Side-chain replacements in a nanobody against an Intrasporangiaceae Wbl-type protein

The binder, a nanobody, covered a surface of a 4Fe-4S Wbl-type domain-containing protein from Intrasporangiaceae. That surface spanned helices, strands and loops, and mixed acidic side chains with hydrophobic ones. All structures and outcomes described here were computed, and none was measured.

Target sequence: MGIGIDEFLEKRVRDDERLGREALAKMPTEDSRLLEASDGRVSATGWRILRDAALKREMIFSHDDYLELPADGRPPVVECVTCRELYPCQSLRIAVAVYADHPTYNPAWRPFEPDTRAD

Starting binder sequence: QVQLQESGGGTVQPGGSLKLSCSAAPELTFSLKAMGWFRQAPGQEREFVAGIRRNGIITYYADSVKGRFTISRDNAMNAVYLQMNSVKAEDTAVYYCAASKDRYPLKSPGEVDYWGQGTQVTVSS

Predicted structure:
Amino acid sequence: MGIGIDEFLEKRVRDDERLGREALAKMPTEDSRLLEASDGRVSATGWRILRDAALKREMIFSHDDYLELPADGRPPVVECVTCRELYPCQSLRIAVAVYADHPTYNPAWRPFEPDTRAD
Amino acid sequence: QVQLQESGGGTVQPGGSLKLSCSAAPELTFSLKAMGWFRQAPGQEREFVAGIRRNGIITYYADSVKGRFTISRDNAMNAVYLQMNSVKAEDTAVYYCAASKDRYPLKSPGEVDYWGQGTQVTVSS
Repeated sequence: MGIGIDEFLEKRVRDDERLGREALAKMPTEDSRLLEASDGRVSATGWRILRDAALKREMIFSHDDYLELPADGRPPVVECVTCRELYPCQSLRIAVAVYADHPTYNPAWRPFEPDTRAD
Repeated sequence: QVQLQESGGGTVQPGGSLKLSCSAAPELTFSLKAMGWFRQAPGQEREFVAGIRRNGIITYYADSVKGRFTISRDNAMNAVYLQMNSVKAEDTAVYYCAASKDRYPLKSPGEVDYWGQGTQVTVSS
């Protein structure tokens, strides 16, 4: 009955977008970080938060679910449209794990360990 | 309340082209897993035409339109399009935009959560 990994990520991204906007609203006008931003580089904490949030939003769609209905009678499976792994794929799991401290994070979403296939 | 809004219907000659558009209400952008088109000729059931997943990559077509129709999706505009090429008399119907919150392919009317009002396409000489 819990929320899906995509809904969880979207909600966390909304939280981060709010924080990023609040951080930008508090930026001192004479700050050297502001001058670097006007120089075409974005190094302020608020801009970093917003750019990271945009990446995570993109990952929701690019690693979205897809219901595979095998012709040979195998049970249907839900896969990542891009990776063709079982959904949620490792890439989406990694992106979501940055929010693993959130109380509604589902431990079943934990990324696979890199050496689980060593042997 | 209007959830899906079609446009672009009209009269077209056999062999011609027409493009249908459907816009979804902004609050539905994340929750709609699939969008697509159905059509209904007089006296017939609504039949599947084409569908597209939220990712914009996975598409489905009825056999009767494969190679002639192309579905596409623009999530920034919250819209789906049906490019109809090489149209035939049997393509005459009311075309309905459809959307689903379900992971299943959007291929039957029972899988549809939201319907548009319909737009008439008439193929005639």

Residues were numbered sequentially along each chain, without an antibody numbering scheme. Every replacement was made in the binder, and each variant was built on and compared with the current lead, initially the starting design.

(1) Lysine 33 in CDR1, which formed salt bridges with target Asp6 and Asp65, was changed to histidine. The replacement probably left the binder gripping the target far less tightly, and it was dropped. No reliable complex emerged. Histidine is shorter and mostly uncharged, so it presumably could not satisfy these aspartates.

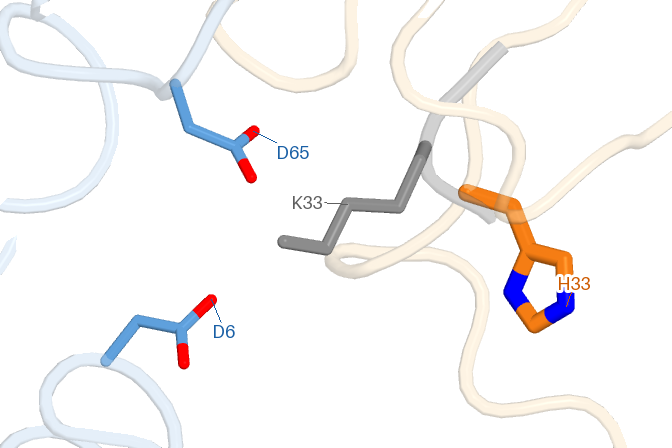
Lysine 33 to histidine beside Asp6 and Asp65, with the old side chain gray, the new one orange and target residues blue. Throughout, dashed lines are the polar contacts of just the one model drawn; the discussion ignores those that don't recur across predictions.

(2) Tyrosine 104 in CDR3, which rested against target Leu67, was changed to phenylalanine. The change was predicted to be neutral for binding and was not kept. Phe104 made the same contact, suggesting that the hydroxyl added little.

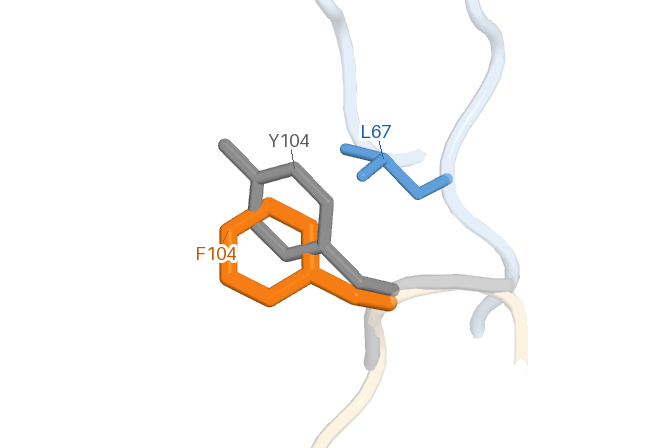
Tyrosine 104 to phenylalanine, with target Leu67.

(3) Arginine 54 in CDR2 was changed to valine. It had paired with target Asp6 and Asp64 and lain against Phe61. The computed call was a steep fall in binding, and the current lead stood. The binder could not be placed with confidence, probably because valine offered neither the charge nor the reach this acidic site required.

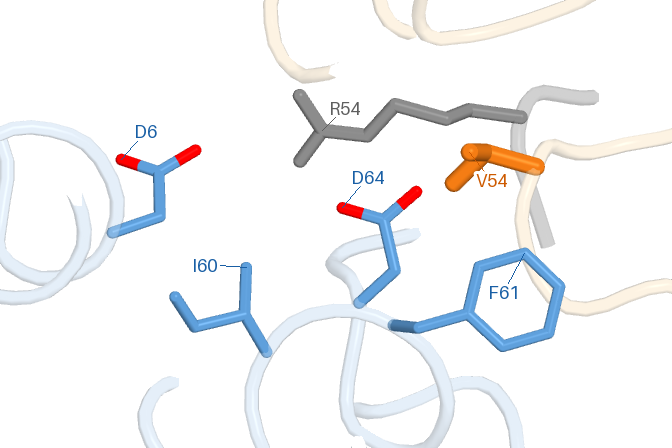
Arginine 54 to valine, with target Asp6, Ile60, Phe61 and Asp64.

(4) Isoleucine 57 in CDR2, which touched target Val81, was changed to leucine. According to the prediction, this variant bound about as well as the current lead, which was retained. Leu57 made no lasting contact, so the original packing appeared dispensable.

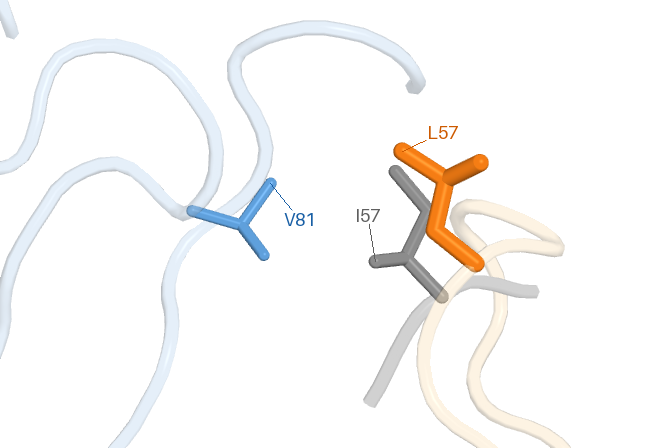
Isoleucine 57 to leucine, with target Val81.

(5) Isoleucine 58 in CDR2, which packed against target Tyr66 and Val81, was changed to glutamine. The model suggested enhanced recognition of the target, and this variant became the current lead. Gln58 lay against Tyr66 and Leu67 and hydrogen-bonded to the Leu67 backbone. Binder Arg53 and Pro105 also reached Leu67, while binder Asn55 gained a hydrogen bond to the target's Asp65 backbone. The glutamine amide probably anchored the loop to this strand in a way a hydrocarbon side chain could not.

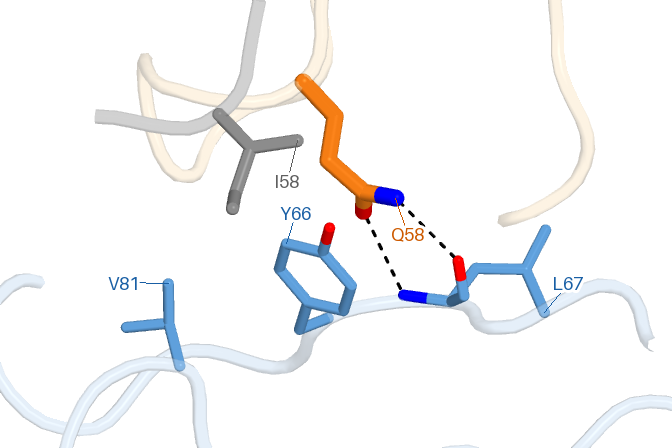
Isoleucine 58 to glutamine, with target Tyr66, Leu67 and Val81.

(6) Arginine 103 in CDR3, which formed a salt bridge with target Asp65 and touched Val78, was changed to tyrosine. The resulting binder probably held the target about as tightly, and the current lead was unchanged. Tyr103 kept only the Val78 contact, implying that charge was not essential here.

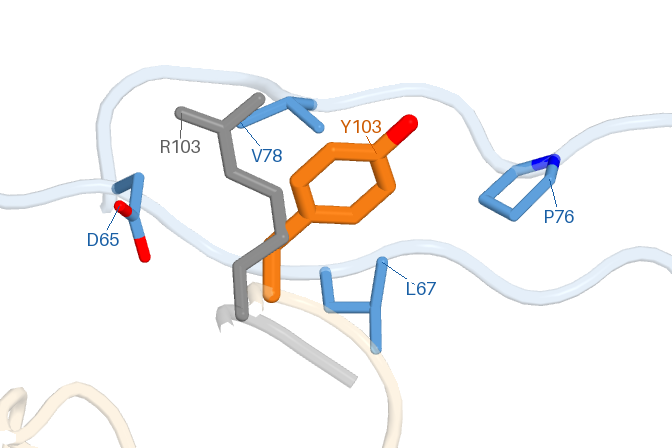
Arginine 103 to tyrosine, with target Asp65, Leu67, Pro76 and Val78.

(7) Asparagine 55 in CDR2 and proline 105 in CDR3 were each changed to serine. Asn55 had bonded to the target's Asp65 backbone and touched Val81, while Pro105 had rested on target Leu67 and Leu69. The pair was predicted to hurt binding and was discarded. Ser55 only grazed target Phe61, Asp64 and Val81, and Ser105 had no stable contact. Binder Arg53 and Gln58 also lost hold of Leu67. The grip on the strand seemed to loosen, although either replacement could have been responsible.

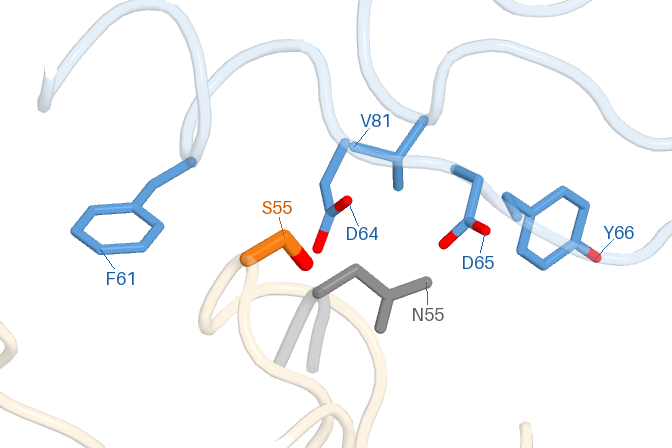
Asparagine 55 to serine, with target Phe61, Asp64, Asp65, Tyr66 and Val81.

(8) Asparagine 55, with the same contacts to the target's Asp65 backbone and Val81, was changed to isoleucine alone. Computed binding was sharply down, and the asparagine stayed. Ile55 packed against target Asp64 and Val81, but its side chain could not hydrogen-bond. Nonpolar contact apparently made a poor substitute for the backbone bond.

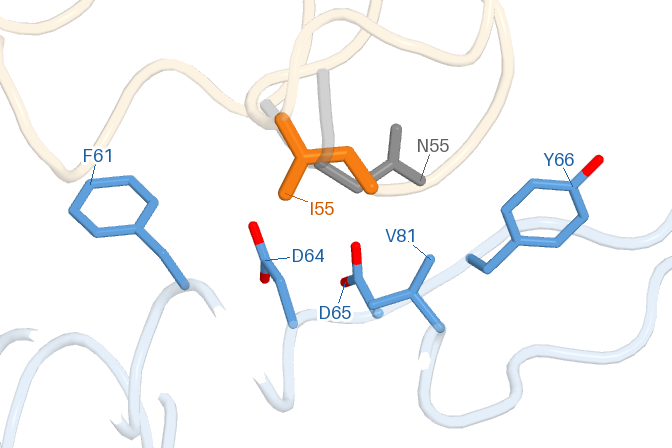
Asparagine 55 to isoleucine, with target Phe61, Asp64, Asp65, Tyr66 and Val81.

(9) Arginine 53 in CDR2, which paired with target Asp65 and lay against Leu67, was changed to histidine. This variant was predicted to bind worse than the current lead and was set aside. His53 touched and hydrogen-bonded to Asp65 but formed no salt bridge and missed Leu67. Binder Arg103 lost target Asp65 and Val78, and binder Pro105 lost Leu67. Arginine's length and charge probably helped seat CDR3 as well.

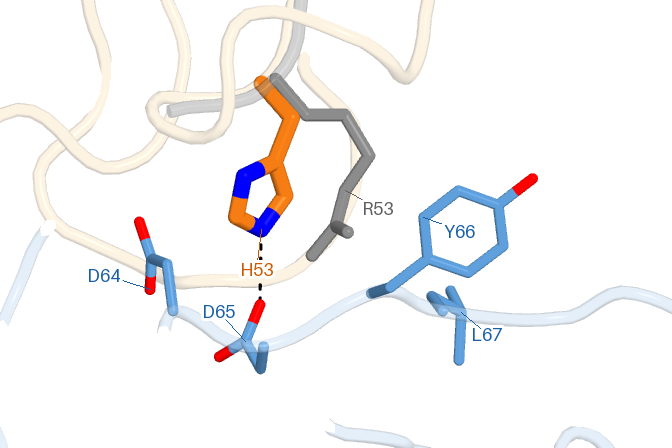
Arginine 53 to histidine, with target Asp64, Asp65, Tyr66 and Leu67.

(10) Arginine 53 was changed to phenylalanine and asparagine 55 to methionine. Both had engaged target Asp65, with Arg53 also touching Leu67 and Asn55 touching Val81. The model indicated severely hindered recognition, and neither replacement was kept. No dependable binding arrangement was found. Removing polar partners of Asp65 was a plausible cause, but the individual effects could not be separated.

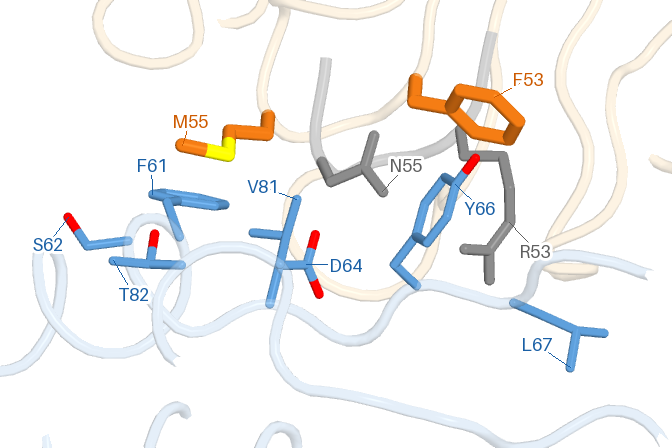
Arginine 53 to phenylalanine and asparagine 55 to methionine, with target residues including Phe61, Asp64, Tyr66, Leu67 and Val81.

(11) Phenylalanine 30 in CDR1, then resting on target Glu10 and Ile60, was changed to valine. The replacement probably tightened binding, and the variant became the current lead. Val30 kept those contacts and also met target Asp6 and Glu7. The backbone of binder Pro26 gained a hydrogen bond to target Arg14, although binder Asn55 left Val81. The smaller side chain may have let CDR1 settle closer against the helix.

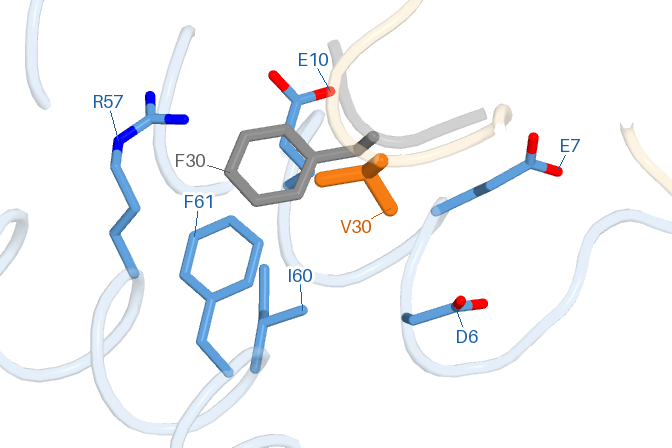
Phenylalanine 30 to valine, with target residues including Asp6, Glu7, Glu10 and Ile60.

(12) Arginine 53, still paired with target Asp65 and touching Leu67, was changed to glycine. The change was predicted to hurt binding badly and was rejected. Gly53 made no persistent contact. Binder Pro26 lost its bond to target Arg14, and binder Gln58 and Pro105 lost packing against Leu67 and Leu69, respectively. New contacts elsewhere did not compensate, consistent with the arginine supporting the wider interface.

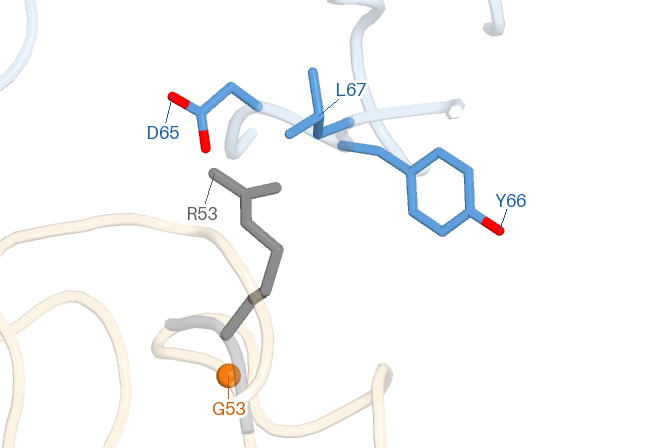
Arginine 53 to glycine, with target Asp65, Tyr66 and Leu67.

(13) Proline 105, which lay against target Leu67 and Leu69, was changed to glutamate. The computed verdict was reduced binding, so the proline remained. Glu105 found no steady partner, and binder Arg103 lost target Val78. A flexible, charged side chain probably suited these leucines less well than the rigid, nonpolar ring.

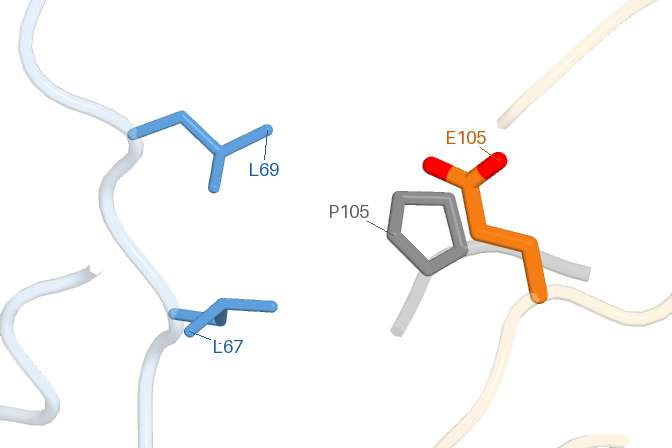
Proline 105 to glutamate, with target Leu67 and Leu69.

(14) Valine 30 was changed back to phenylalanine, and tyrosine 104 to glutamate. Val30 had contacted target Asp6, Glu7, Glu10 and Ile60, while Tyr104 by then touched target Pro76. According to the prediction, this variant bound worse than the current lead, which stayed in place. Phe30 kept the valine's contacts and added target Phe61, but the bond from binder Pro26 to target Arg14 disappeared. Glu104 made no consistent contact. Reversing variant 11 could have explained the decline, leaving the glutamate's effect uncertain.

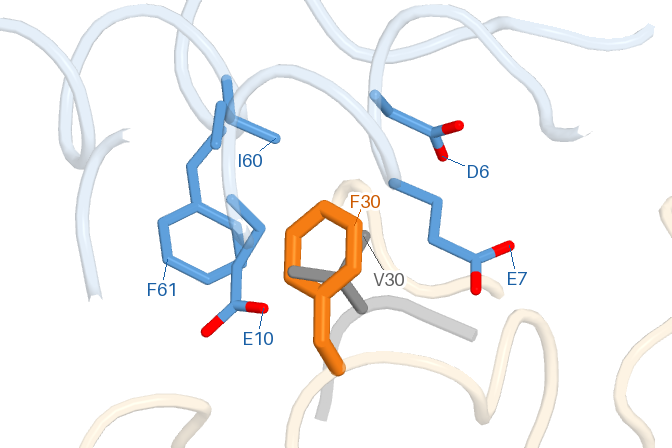
Valine 30 to phenylalanine, with target Asp6, Glu7, Glu10, Ile60 and Phe61.

(15) Glutamine 58, which touched target Tyr66 and Leu67 and bonded to the Leu67 backbone, was changed to phenylalanine. The model suggested much poorer recognition, and the glutamine was retained. Phe58 packed against Tyr66 and Val81, as isoleucine had. Its own backbone bond was gone, as was that between binder Asn55 and target Asp65. This supported the inference that position 58 needed a hydrogen-bonding side chain.

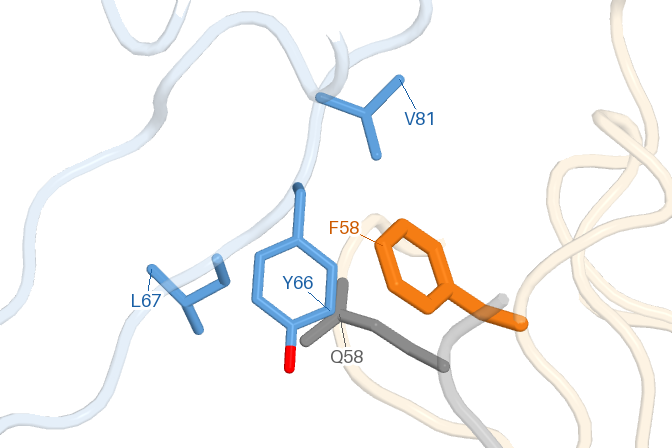
Glutamine 58 to phenylalanine, with target Tyr66, Leu67 and Val81.

(16) Arginine 103 and tyrosine 104 were each changed to valine. Arg103 had paired with target Asp65 and touched Val78, and Tyr104 had touched target Pro76. Together the replacements probably made binding tighter, and the variant became the current lead. Val103 packed against target Leu67 and Val78, Val104 only brushed Leu67, and binder Lys33 regained its salt bridge with Asp65. Compact side chains may have fitted this hydrophobic patch while leaving Asp65 to the lysine, but neither valine was tested alone.

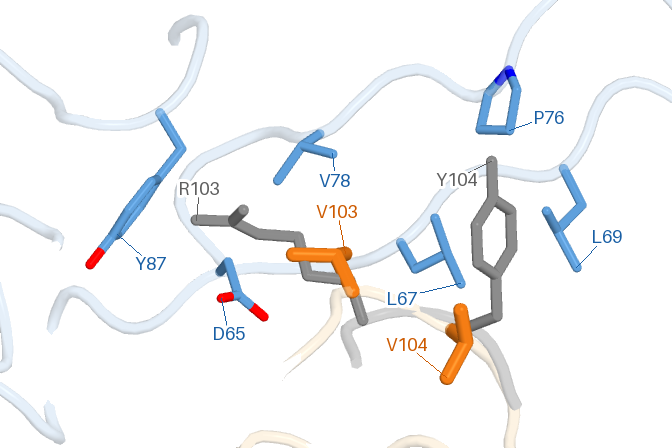
Arginine 103 and tyrosine 104 to valine, with target residues including Asp65, Leu67, Pro76 and Val78.

(17) Serine 31 in CDR1, which touched target Glu7, was changed to valine, and asparagine 55, bonded to the target's Asp65 backbone, to phenylalanine. The pair was predicted to hurt binding greatly and was not adopted. Val31 still touched Glu7, while Phe55 exchanged the hydrogen bond for packing against target Ile60, Phe61 and Asp64. Binder Val30 lost target Asp6 and Glu10, and binder Pro26 lost Arg14. The result resembled variant 8, although a contribution from Val31 could not be excluded.

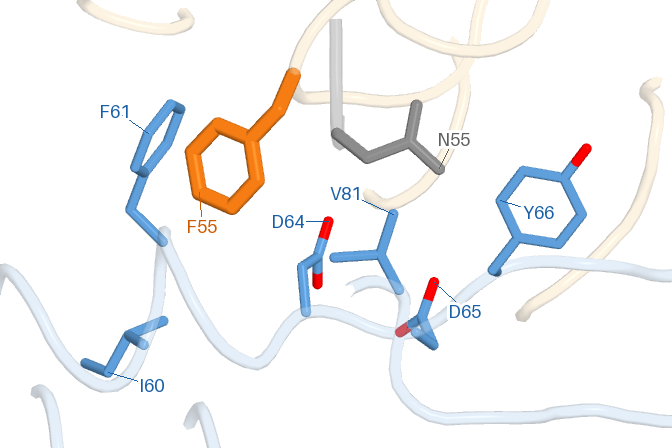
Asparagine 55 to phenylalanine, with target Ile60, Phe61, Asp64, Asp65, Tyr66 and Val81.

Variant 16 was the best design overall, carrying Val30, Gln58, Val103 and Val104. Its interface was modelled with confidence, and it was predicted to bind far better than the starting design.

Final binder sequence: QVQLQESGGGTVQPGGSLKLSCSAAPELTVSLKAMGWFRQAPGQEREFVAGIRRNGIQTYYADSVKGRFTISRDNAMNAVYLQMNSVKAEDTAVYYCAASKDVVPLKSPGEVDYWGQGTQVTVSS

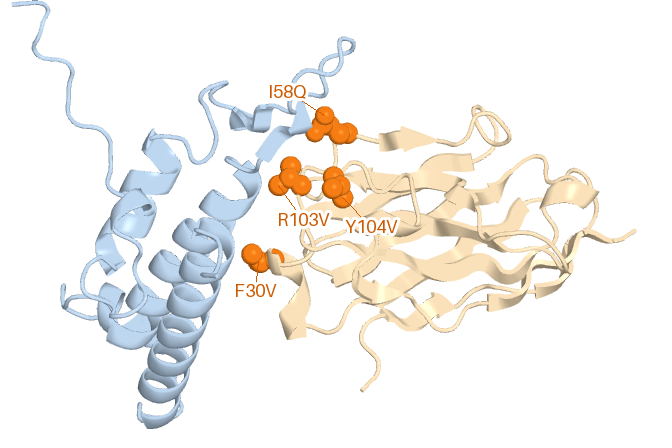
The final complex, with the target pale blue, the binder pale orange and side chains that differ from the start as orange spheres.

The predictions favored long, positively charged side chains at binder positions 33, 53 and 54, facing target Asp6, Asp64 and Asp65. They also favored the amides of binder Asn55 and Gln58, which bonded to the target backbone at Asp65 and Leu67. Compact nonpolar residues suited the flanking patches: binder Val30 against target Asp6, Glu10 and Ile60, and binder Val103 and Pro105 against Leu67, with Val103 also reaching Val78. Binder positions 57, 103 and 104 tolerated some variation. The changes to avoid, by these predictions, were shortening or neutralizing the basic residues at 33, 53 and 54, trading either amide for a hydrophobic side chain, restoring phenylalanine at 30, and placing glutamate at 105.